An arginine on a helix near the C terminus marked one side of the site on this target, a glyoxalase-like domain protein from Streptomyces. A glutamate and two leucines shared its helix, with a strand and several loops nearby.

Target sequence: MTILKTYARLWADDLDRALPLLEQLTGEQPHLRVTFHAVGLGAIGDFLVIAGPAEERAKYSHASATVVVDDLDALQATLESADATINTPATDGPTGRFLYARHADGAGVEYVEWNAELVRRLIHA

Starting antibody Fv: VH: QVQLQESGPGLVKPSQTLSLTCSFSGFSLIIRSQAVGWIRQPSGKGLEWLAYINHDDTAEYNPSLKSRLTISKDTSKNQVSLKITSVTAADTAVYFCARMNLFVLDYWGQGTLVTVSS VL: DIQMTQSTSSLSASVGDRVTITCRASQRTRNVLAWYQQKPGKAVKLLIYYALYLQSGVPSRFSGSGSGTDYTLTISSLQQEDFATYFCQQSYDGTTTFGQGTKLEIK

Folding the sequences together gives this model.
Amino acid sequence: MTILKTYARLWADDLDRALPLLEQLTGEQPHLRVTFHAVGLGAIGDFLVIAGPAEERAKYSHASATVVVDDLDALQATLESADATINTPATDGPTGRFLYARHADGAGVEYVEWNAELVRRLIHA
Amino acid sequence: QVQLQESGPGLVKPSQTLSLTCSFSGFSLIIRSQAVGWIRQPSGKGLEWLAYINHDDTAEYNPSLKSRLTISKDTSKNQVSLKITSVTAADTAVYFCARMNLFVLDYWGQGTLVTVSS
Amino acid sequence: DIQMTQSTSSLSASVGDRVTITCRASQRTRNVLAWYQQKPGKAVKLLIYYALYLQSGVPSRFSGSGSGTDYTLTISSLQQEDFATYFCQQSYDGTTTFGQGTKLEIK
């Protein structure tokens, strides 16, 4: 099991307003920009910006990070052996299978195993 | 506001090369999760994906048509072009361009009819 | 390639009816599946993305459901403007394939 990418989550009202500073700080363009439910998602460098109305983006505030792994089942076994709680079981999503966990110390994290094509495009490109 | 617009010849004779252009606005093809693709629909039939092109000029083609297809882009003009060689009556269709974003075609053009007839 | 099958080619219903349209994949798509609406003379419109999620600007009477190989588009109360052809689409395996389409005719 390998961590392929870690994103720090940021919350904002609007992607167009939030992304310019991150473009300046990272020197990069976003590598992912999509609408998901009532929020916009923008990935740039190691940041994942979740933008939209406060009530909508608050649905995602329980996790501070999104961590891409190559083996979600192995990751889950490690989390459970370390007394983490699996708040959302492994579920099919737009980028691949994901779960939400609460670590024993209280940290909330989304763990995702991306589809192979997405790993190829966004990580190994 | 994302918009895409197809342009094409309308009428093409058999055995010639069909050339299509997609002009788009409201985005630039610079984000790795995004691509522009072509889909066609023969009259009274379903949709058939032809190709898409990524920001870095890599392309994916429908395997059944790959030998006749070439997709390219001009980033400075926000244009994507498709060529189909050796056309026959089976290539008569409405041709659409669309933006693909994380595997979903979120914006489509109006389509342009191309008729292959002698 | 993952093949998509819409077993119903055409369907008639009245304004106000609840309508379901189904799509079956030849193998699992992991919800990389979308639904589109096509009206004559208009651009194709994305309705539902990743099997479940409503695209911005699409009326809330539209919804998607399913997982694995079986997916459904539902219109909870059919309106006159919903006369159209509906397609499902997958792109999970690096290729893009569409269902054959279901034409919804309003009585």
């Amino acid at each position: 099991m390998t961590i392929l990418k870690t994103y720090a989550r940021l919350w904002a009202d609007d992607l167009d307003r939030a992304l310019p500073l991150l473009e300046q700080l990272t020197g990069e363009q976003p590598h992912l920009r999509v609408t998901f439910h009532a929020v916009g998602l923008g990935a740039i460098g190691d940041f994942l910006v979740i933008a939209g109305p406060a009530e909508e983006r608050a649905k995602y505030s329980h996790a501070s990070a999104t961590v891409v792994v190559d083996d979600l089942d192995a990751l889950q076994a490690t989390l459970e052996s370390a007394d983490a709680t699996i708040n959302t079981p492994a579920t099919d999503g737009p980028t691949g299978r994901f779960l939400y966990a609460r670590h024993a110390d209280g940290a909330g994290v989304e763990y995702v195993e991306w589809n192979a094509e997405l790993v190829r495009r966004l990580i190994h490109a | 506001q994302v918009q895409l617009q197809e342009s094409g010849p309308g009428l093409v004779k058999p055995s010639q090369t069909l050339s299509l252009t997609c002009s788009f606005s409201g985005f630039s093809l610079i984000i790795r999760s995004q691509a522009v693709g072509w889909i066609r629909q023969p009259s009274g039939k379903g949709l058939e994906w032809l190709a898409y092109i990524n920001h870095d000029d890599t392309a994916e083609y429908n395997p059944s048509l790959k030998s006749r297809l070439t997709i390219s882009k001009d980033t400075s003009k926000n244009q994507v072009s498709l060529k189909i060689t050796s056309v026959t009556a089976a290539d008569t269709a409405v041709y659409f361009c669309a933006r693909m974003n994380l595997f979903v075609l979120d914006y489509w053009g109006q389509g342009t009819l191309v008729t292959v007839s002698s | 390639d993952i093949q998509m099958t819409q077993s119903t080619s055409s369907l008639s219903a009245s304004v106000g009816d609840r309508v379901t349209i189904t799509c079956r994949a030849s193998q699992r798509t992991r919800n990389v599946l979308a639904w589109y609406q096509q009206k004559p003379g208009k651009a194709v419109k994305l309705l539902i993305y990743y099997a479940l999620y409503l695209q911005s600007g699409v009326p809330s009477r539209f919804s998607g459901s399913g997982s694995g190989t079986d997916y459904t588009l539902t219109i909870s109360s059919l309106q006159q403007e919903d006369f159209a052809t509906y397609f499902c689409q997958q792109s999970y395996d690096g290729t893009t394939t569409f269902g054959q389409g279901t034409k919804l005719e309003i009585k």

Every structure and outcome here came from computational prediction, and no binding was measured. Antibody residues carry HC or LC for heavy or light chain and are numbered sequentially along each; unprefixed residues belong to the target.

## Design 1: HC I31T, HC M100R, LC V32T

HC I31, in CDR-H1, lay against target H31, L32 and R33. HC M100, in CDR-H3, had no stable contact, and LC V32, in CDR-L1, grazed N115. Together, the three edits left predicted binding unchanged, so the start remained the current lead. HC T31 lost R33, LC T32 made no lasting contact, and HC R100 approached R121. HC L102 gained a backbone hydrogen bond to R121 but lost L32, so gains and losses may have cancelled.

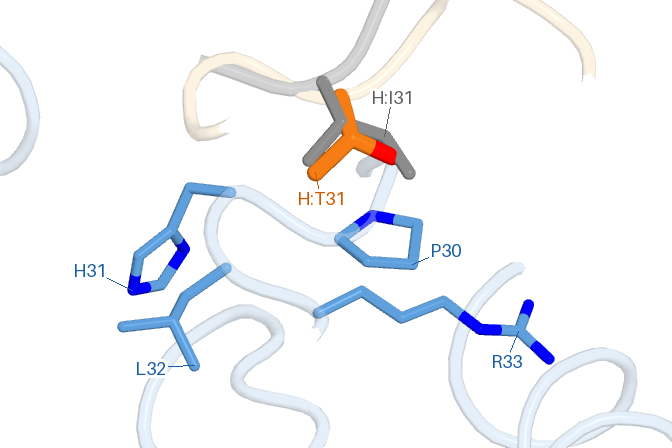
HC I31T beside P30, H31, L32 and R33, with the old side chain gray, the new one orange and target residues blue. In every panel, a dashed line is a polar contact in that particular model; the description keeps to bonds found in a majority of the models.

## Design 2: HC M100R

HC M100R alone replaced the methionine that lacked a target partner. Predicted binding improved, and this became the current lead. The arginine sat near the like-charged R121, which hardly explained the gain, but the HC L102 backbone again bonded to R121, now without sacrificing L32. The edit may have helped CDR-H3 settle against the helix.

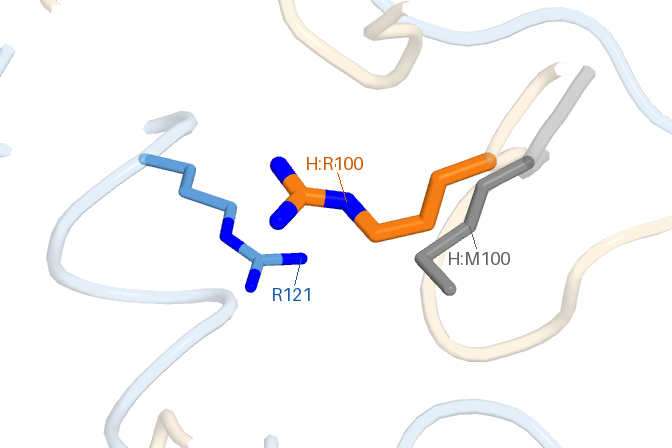
HC M100R with target R121.

## Design 3: HC N54Y

HC N54, in CDR-H2, had no persistent contact. With tyrosine there, predicted binding was greatly improved, and the edit was carried forward. HC Y54 hydrogen-bonded to E117 and lay against R121, probably bridging a gap too wide for asparagine. CDR-H1 also engaged further: HC I31 reached P30, HC R32 reached L122, and HC S33 added a hydrogen bond to the backbone of target H31.

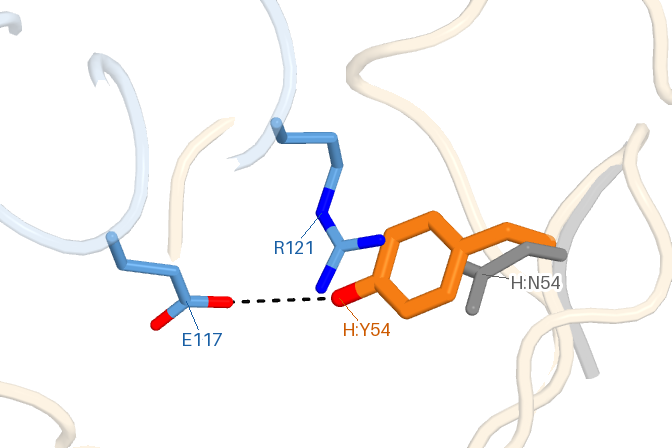
HC N54Y with target E117 and R121.

## Design 4: LC Y53H

LC Y53, in CDR-L2, rested on F36 and H37. Histidine made no appreciable difference to predicted binding and was not kept. It preserved both contacts and hydrogen-bonded to H37, a bond that perhaps only repaid the cost of displacing water.

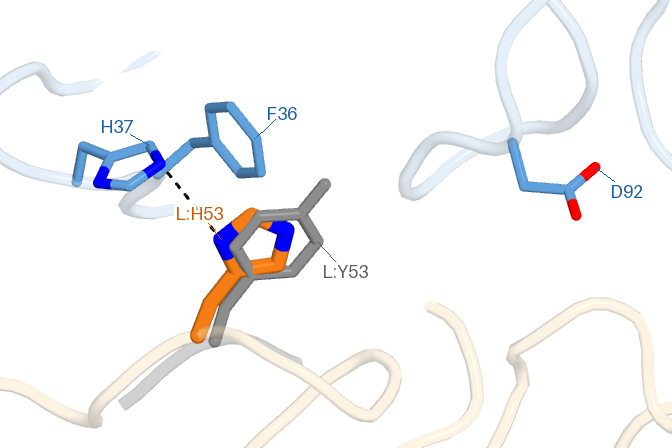
LC Y53H with target F36, H37 and D92.

## Design 5: HC T58E

Glutamate replaced HC T58, a CDR-H2 residue that just brushed R121. Predicted binding was unchanged, and the current lead stood. HC E58 formed salt bridges with both R120 and R121, but pairing flexible, well-hydrated side chains may have yielded little net benefit.

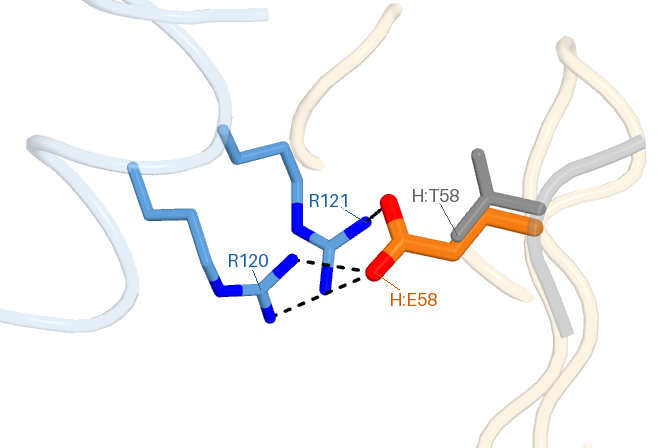
HC T58E with target R120 and R121.

## Design 6: HC I30N, LC Y50A, LC Y53H

HC I30, in CDR-H1, touched Q29; in CDR-L2, LC Y50 covered P94 and LC Y53 met F36 and H37. Predicted binding held level after the three edits, and none was retained. HC N30 and LC A50 only skimmed the target, while LC H53 kept F36. HC S33 lost L32, and HC E60 lost its salt bridge to R120. Possibly in compensation, HC L102 reached P94 and T95, and LC N31 hydrogen-bonded to D92.

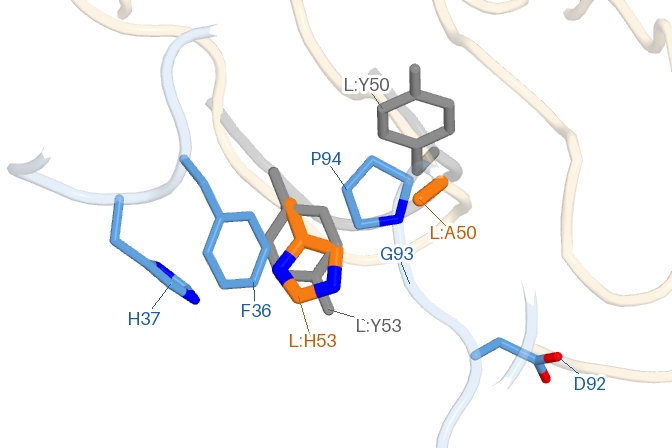
LC Y53H and LC Y50A with target F36, H37, D92, G93 and P94.

## Design 7: LC Y50D

This edit exchanged the ring lying on P94 for a short acid. Predicted binding stayed about the same, so tyrosine remained. LC D50 still touched P94, joined by HC L102, suggesting that this loop did not require an aromatic partner.

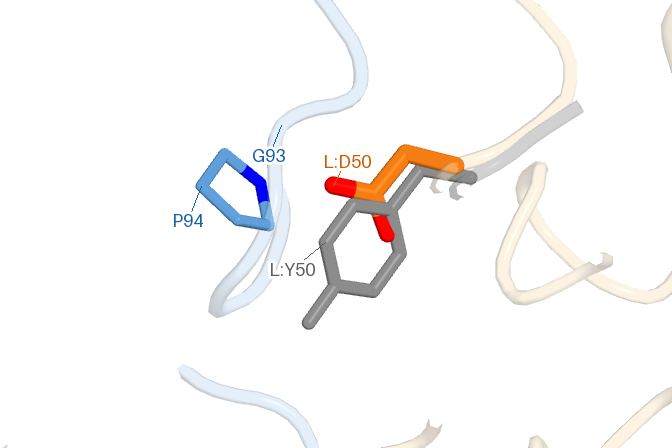
LC Y50D with target G93 and P94.

## Design 8: HC I31T, HC F103L, LC R30K

HC I31 now spanned P30 through R33, HC F103 in CDR-H3 pressed against N115 and E117, and LC R30 in CDR-L1 grazed D92. The combination sharply reduced predicted binding and was dropped. HC T31 lost P30 and R33, HC L103 kept both partners and added L118, and LC K30 had no stable contact. LC Y49 lost its hydrogen bond to the H37 backbone, although CDR-H1 gained two elsewhere. Poorer coverage of the strand may have contributed, but HC I31T had also appeared in the neutral first design, and no single edit could be blamed.

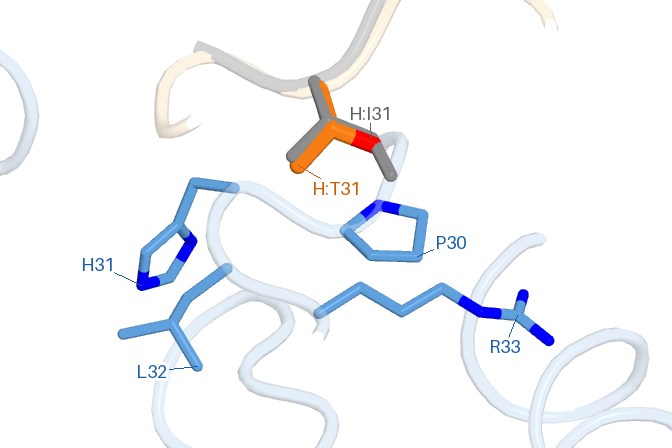
HC I31T with target P30, H31, L32 and R33.

## Design 9: HC I30T

Threonine took the place of HC I30, which leaned on Q29. Predicted binding was unaffected, and the edit was set aside. HC T30 only brushed Q29 and P30, implying that the isoleucine contact had been worth little.

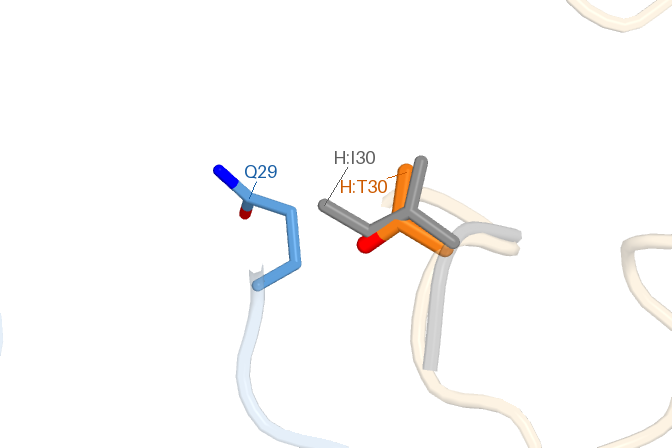
HC I30T with target Q29.

## Design 10: HC Y54Q

HC Y54, bonded to E117 and resting against R121, became glutamine. Predicted binding was reduced, and the current lead kept its tyrosine. Glutamine scarcely reached R121, and two salt bridges disappeared: HC E60 with R120, and one that HC R100 had by then formed with E117. HC L102 regained its backbone bond to R121, evidently without making up the loss. The ring probably organized the surrounding charges.

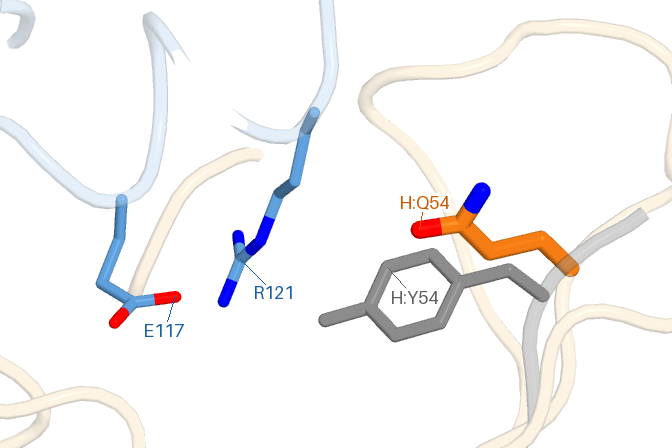
HC Y54Q with target E117 and R121.

## Design 11: HC S33M, HC E60D, LC R30S

HC S33 hydrogen-bonded to target H31 and touched L32. HC E60, in CDR-H2, paired with R120 and R121 close to the like-charged E117, while LC R30 grazed D92. These edits improved predicted binding, and all three entered the current lead.

HC M33 gave up serine's side-chain bond but kept the backbone pairing with H31, and contacted L32, L118, R121 and L122. HC D60, still near E117, retained only the R121 bridge, and LC S30 skimmed D92 through P94. Elsewhere, HC T58 bonded to R121 and LC R28 paired with D92. Methionine filling a greasy space between strand and helix was a plausible cause, though this design did not isolate it.

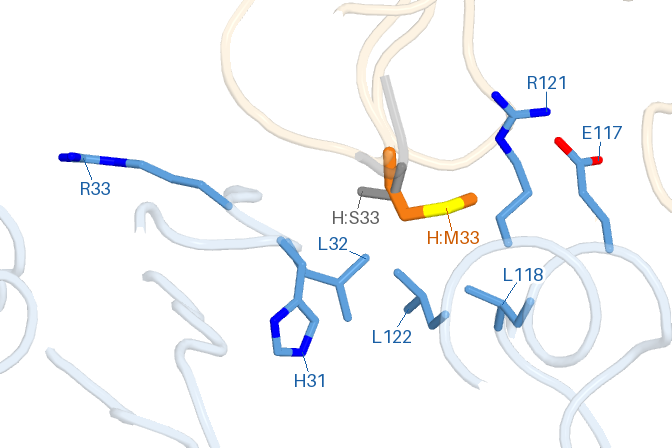
HC S33M with target H31, L32, R33, E117, L118, R121 and L122.

## Design 12: HC T58M

HC T58, now hydrogen-bonded to R121, was changed to methionine. No real shift in predicted binding followed, and threonine stayed. HC M58 made only glancing contact with R121, but HC Y54 took up a hydrogen bond to that arginine and LC D93 paired with R120, perhaps offsetting the loss.

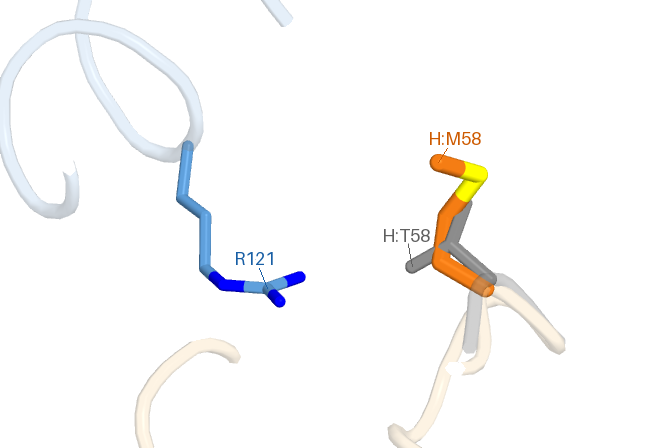
HC T58M with target R121.

## Design 13: HC Y54P

Proline replaced the tyrosine lying against R121. It reduced predicted binding and was discarded. HC P54 had no lasting contact, HC T58 lost its bond to R121, and the bridge from HC R100 to E117 broke again. As with glutamine, the missing ring was the likely cause, although proline may also have strained the loop.

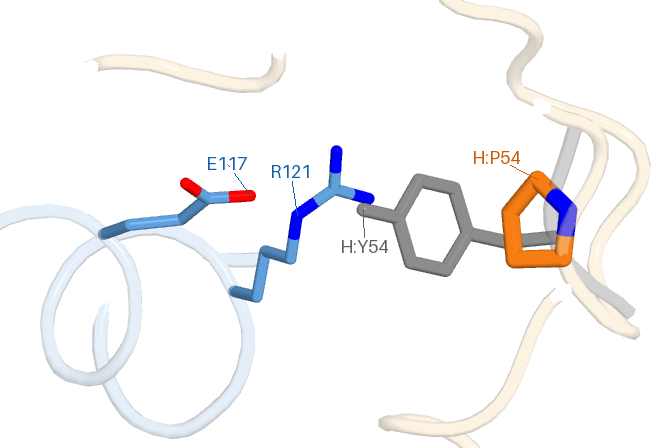
HC Y54P with target E117 and R121.

## Design 14: HC T58Y

The threonine bonded to R121 was next exchanged for tyrosine. Predicted binding was unchanged, leaving the current lead in place. HC Y58 hydrogen-bonded to R120 and lay on R121, which gained bonds to HC R32 but lost its bridge to HC D60. This looked like a roughly even trade.

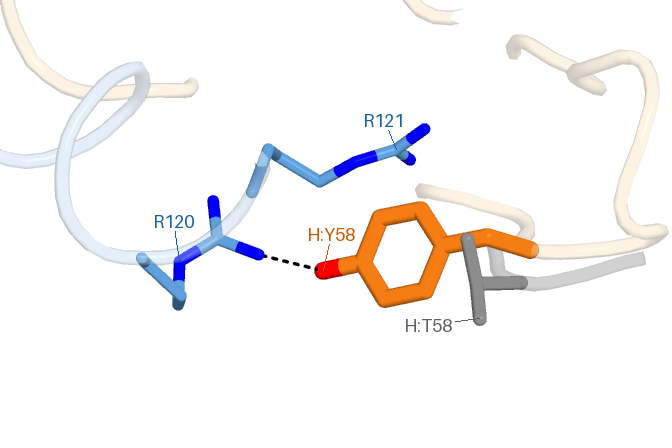
HC T58Y with target R120 and R121.

## Design 15: HC M33N

HC M33, nestled among L32, L118, R121 and L122, became asparagine. Predicted binding was reduced, so methionine was retained. HC N33 kept L32 and the backbone pairing with H31, and added a hydrogen bond to the R33 backbone, but lost all three helix contacts. A short polar group apparently could not replace methionine's nonpolar reach.

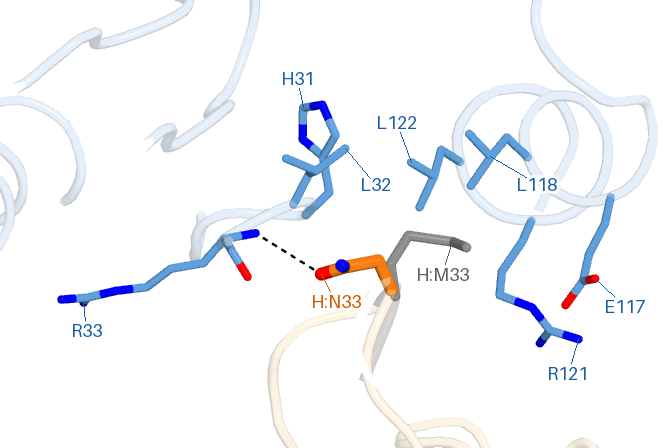
HC M33N with target H31, L32, R33, E117, L118, R121 and L122.

## What the predictions favored

Design 11 was the best overall, with predicted binding greatly improved over the start and a confidently modelled interface. It carried HC S33M, HC N54Y, HC E60D, HC M100R and LC R30S.

Final sequence: VH: QVQLQESGPGLVKPSQTLSLTCSFSGFSLIIRMQAVGWIRQPSGKGLEWLAYIYHDDTADYNPSLKSRLTISKDTSKNQVSLKITSVTAADTAVYFCARRNLFVLDYWGQGTLVTVSS VL: DIQMTQSTSSLSASVGDRVTITCRASQRTSNVLAWYQQKPGKAVKLLIYYALYLQSGVPSRFSGSGSGTDYTLTISSLQQEDFATYFCQQSYDGTTTFGQGTKLEIK

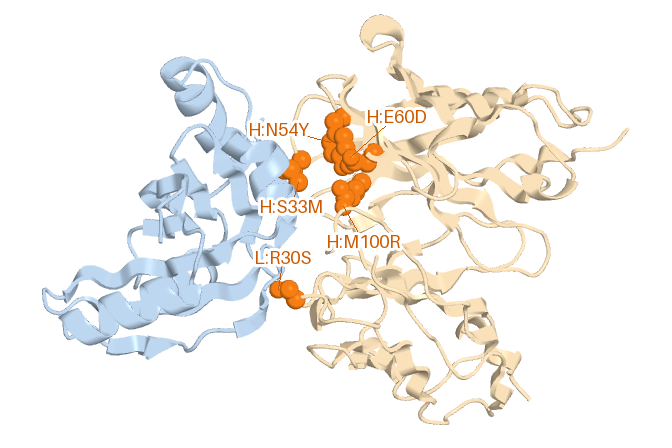
The final complex, with the target pale blue, the binder pale orange and side chains differing from the start as orange spheres.

The predictions favored a heavy chain that held strand and helix together. The clearest preferences were a long nonpolar side chain at HC 33 among the target's leucines, tyrosine at HC 54 against R121, and arginine at HC 100, ultimately paired with E117. Hydrophobic HC I31, HC L102 and HC F103 extended that surface, and HC M33 and HC N101 hydrogen-bonded to the strand's backbone, though these contributions were not tested separately. Neither were HC E60D and LC R30S.

HC 30, HC 58, LC 50 and LC 53 tolerated every replacement tried, and extra hydrogen bonds or salt bridges there brought no predicted gain. The models argued against removing the ring at HC 54, placing a short polar residue at HC 33, or combining HC I31T and HC F103L with LC R30K.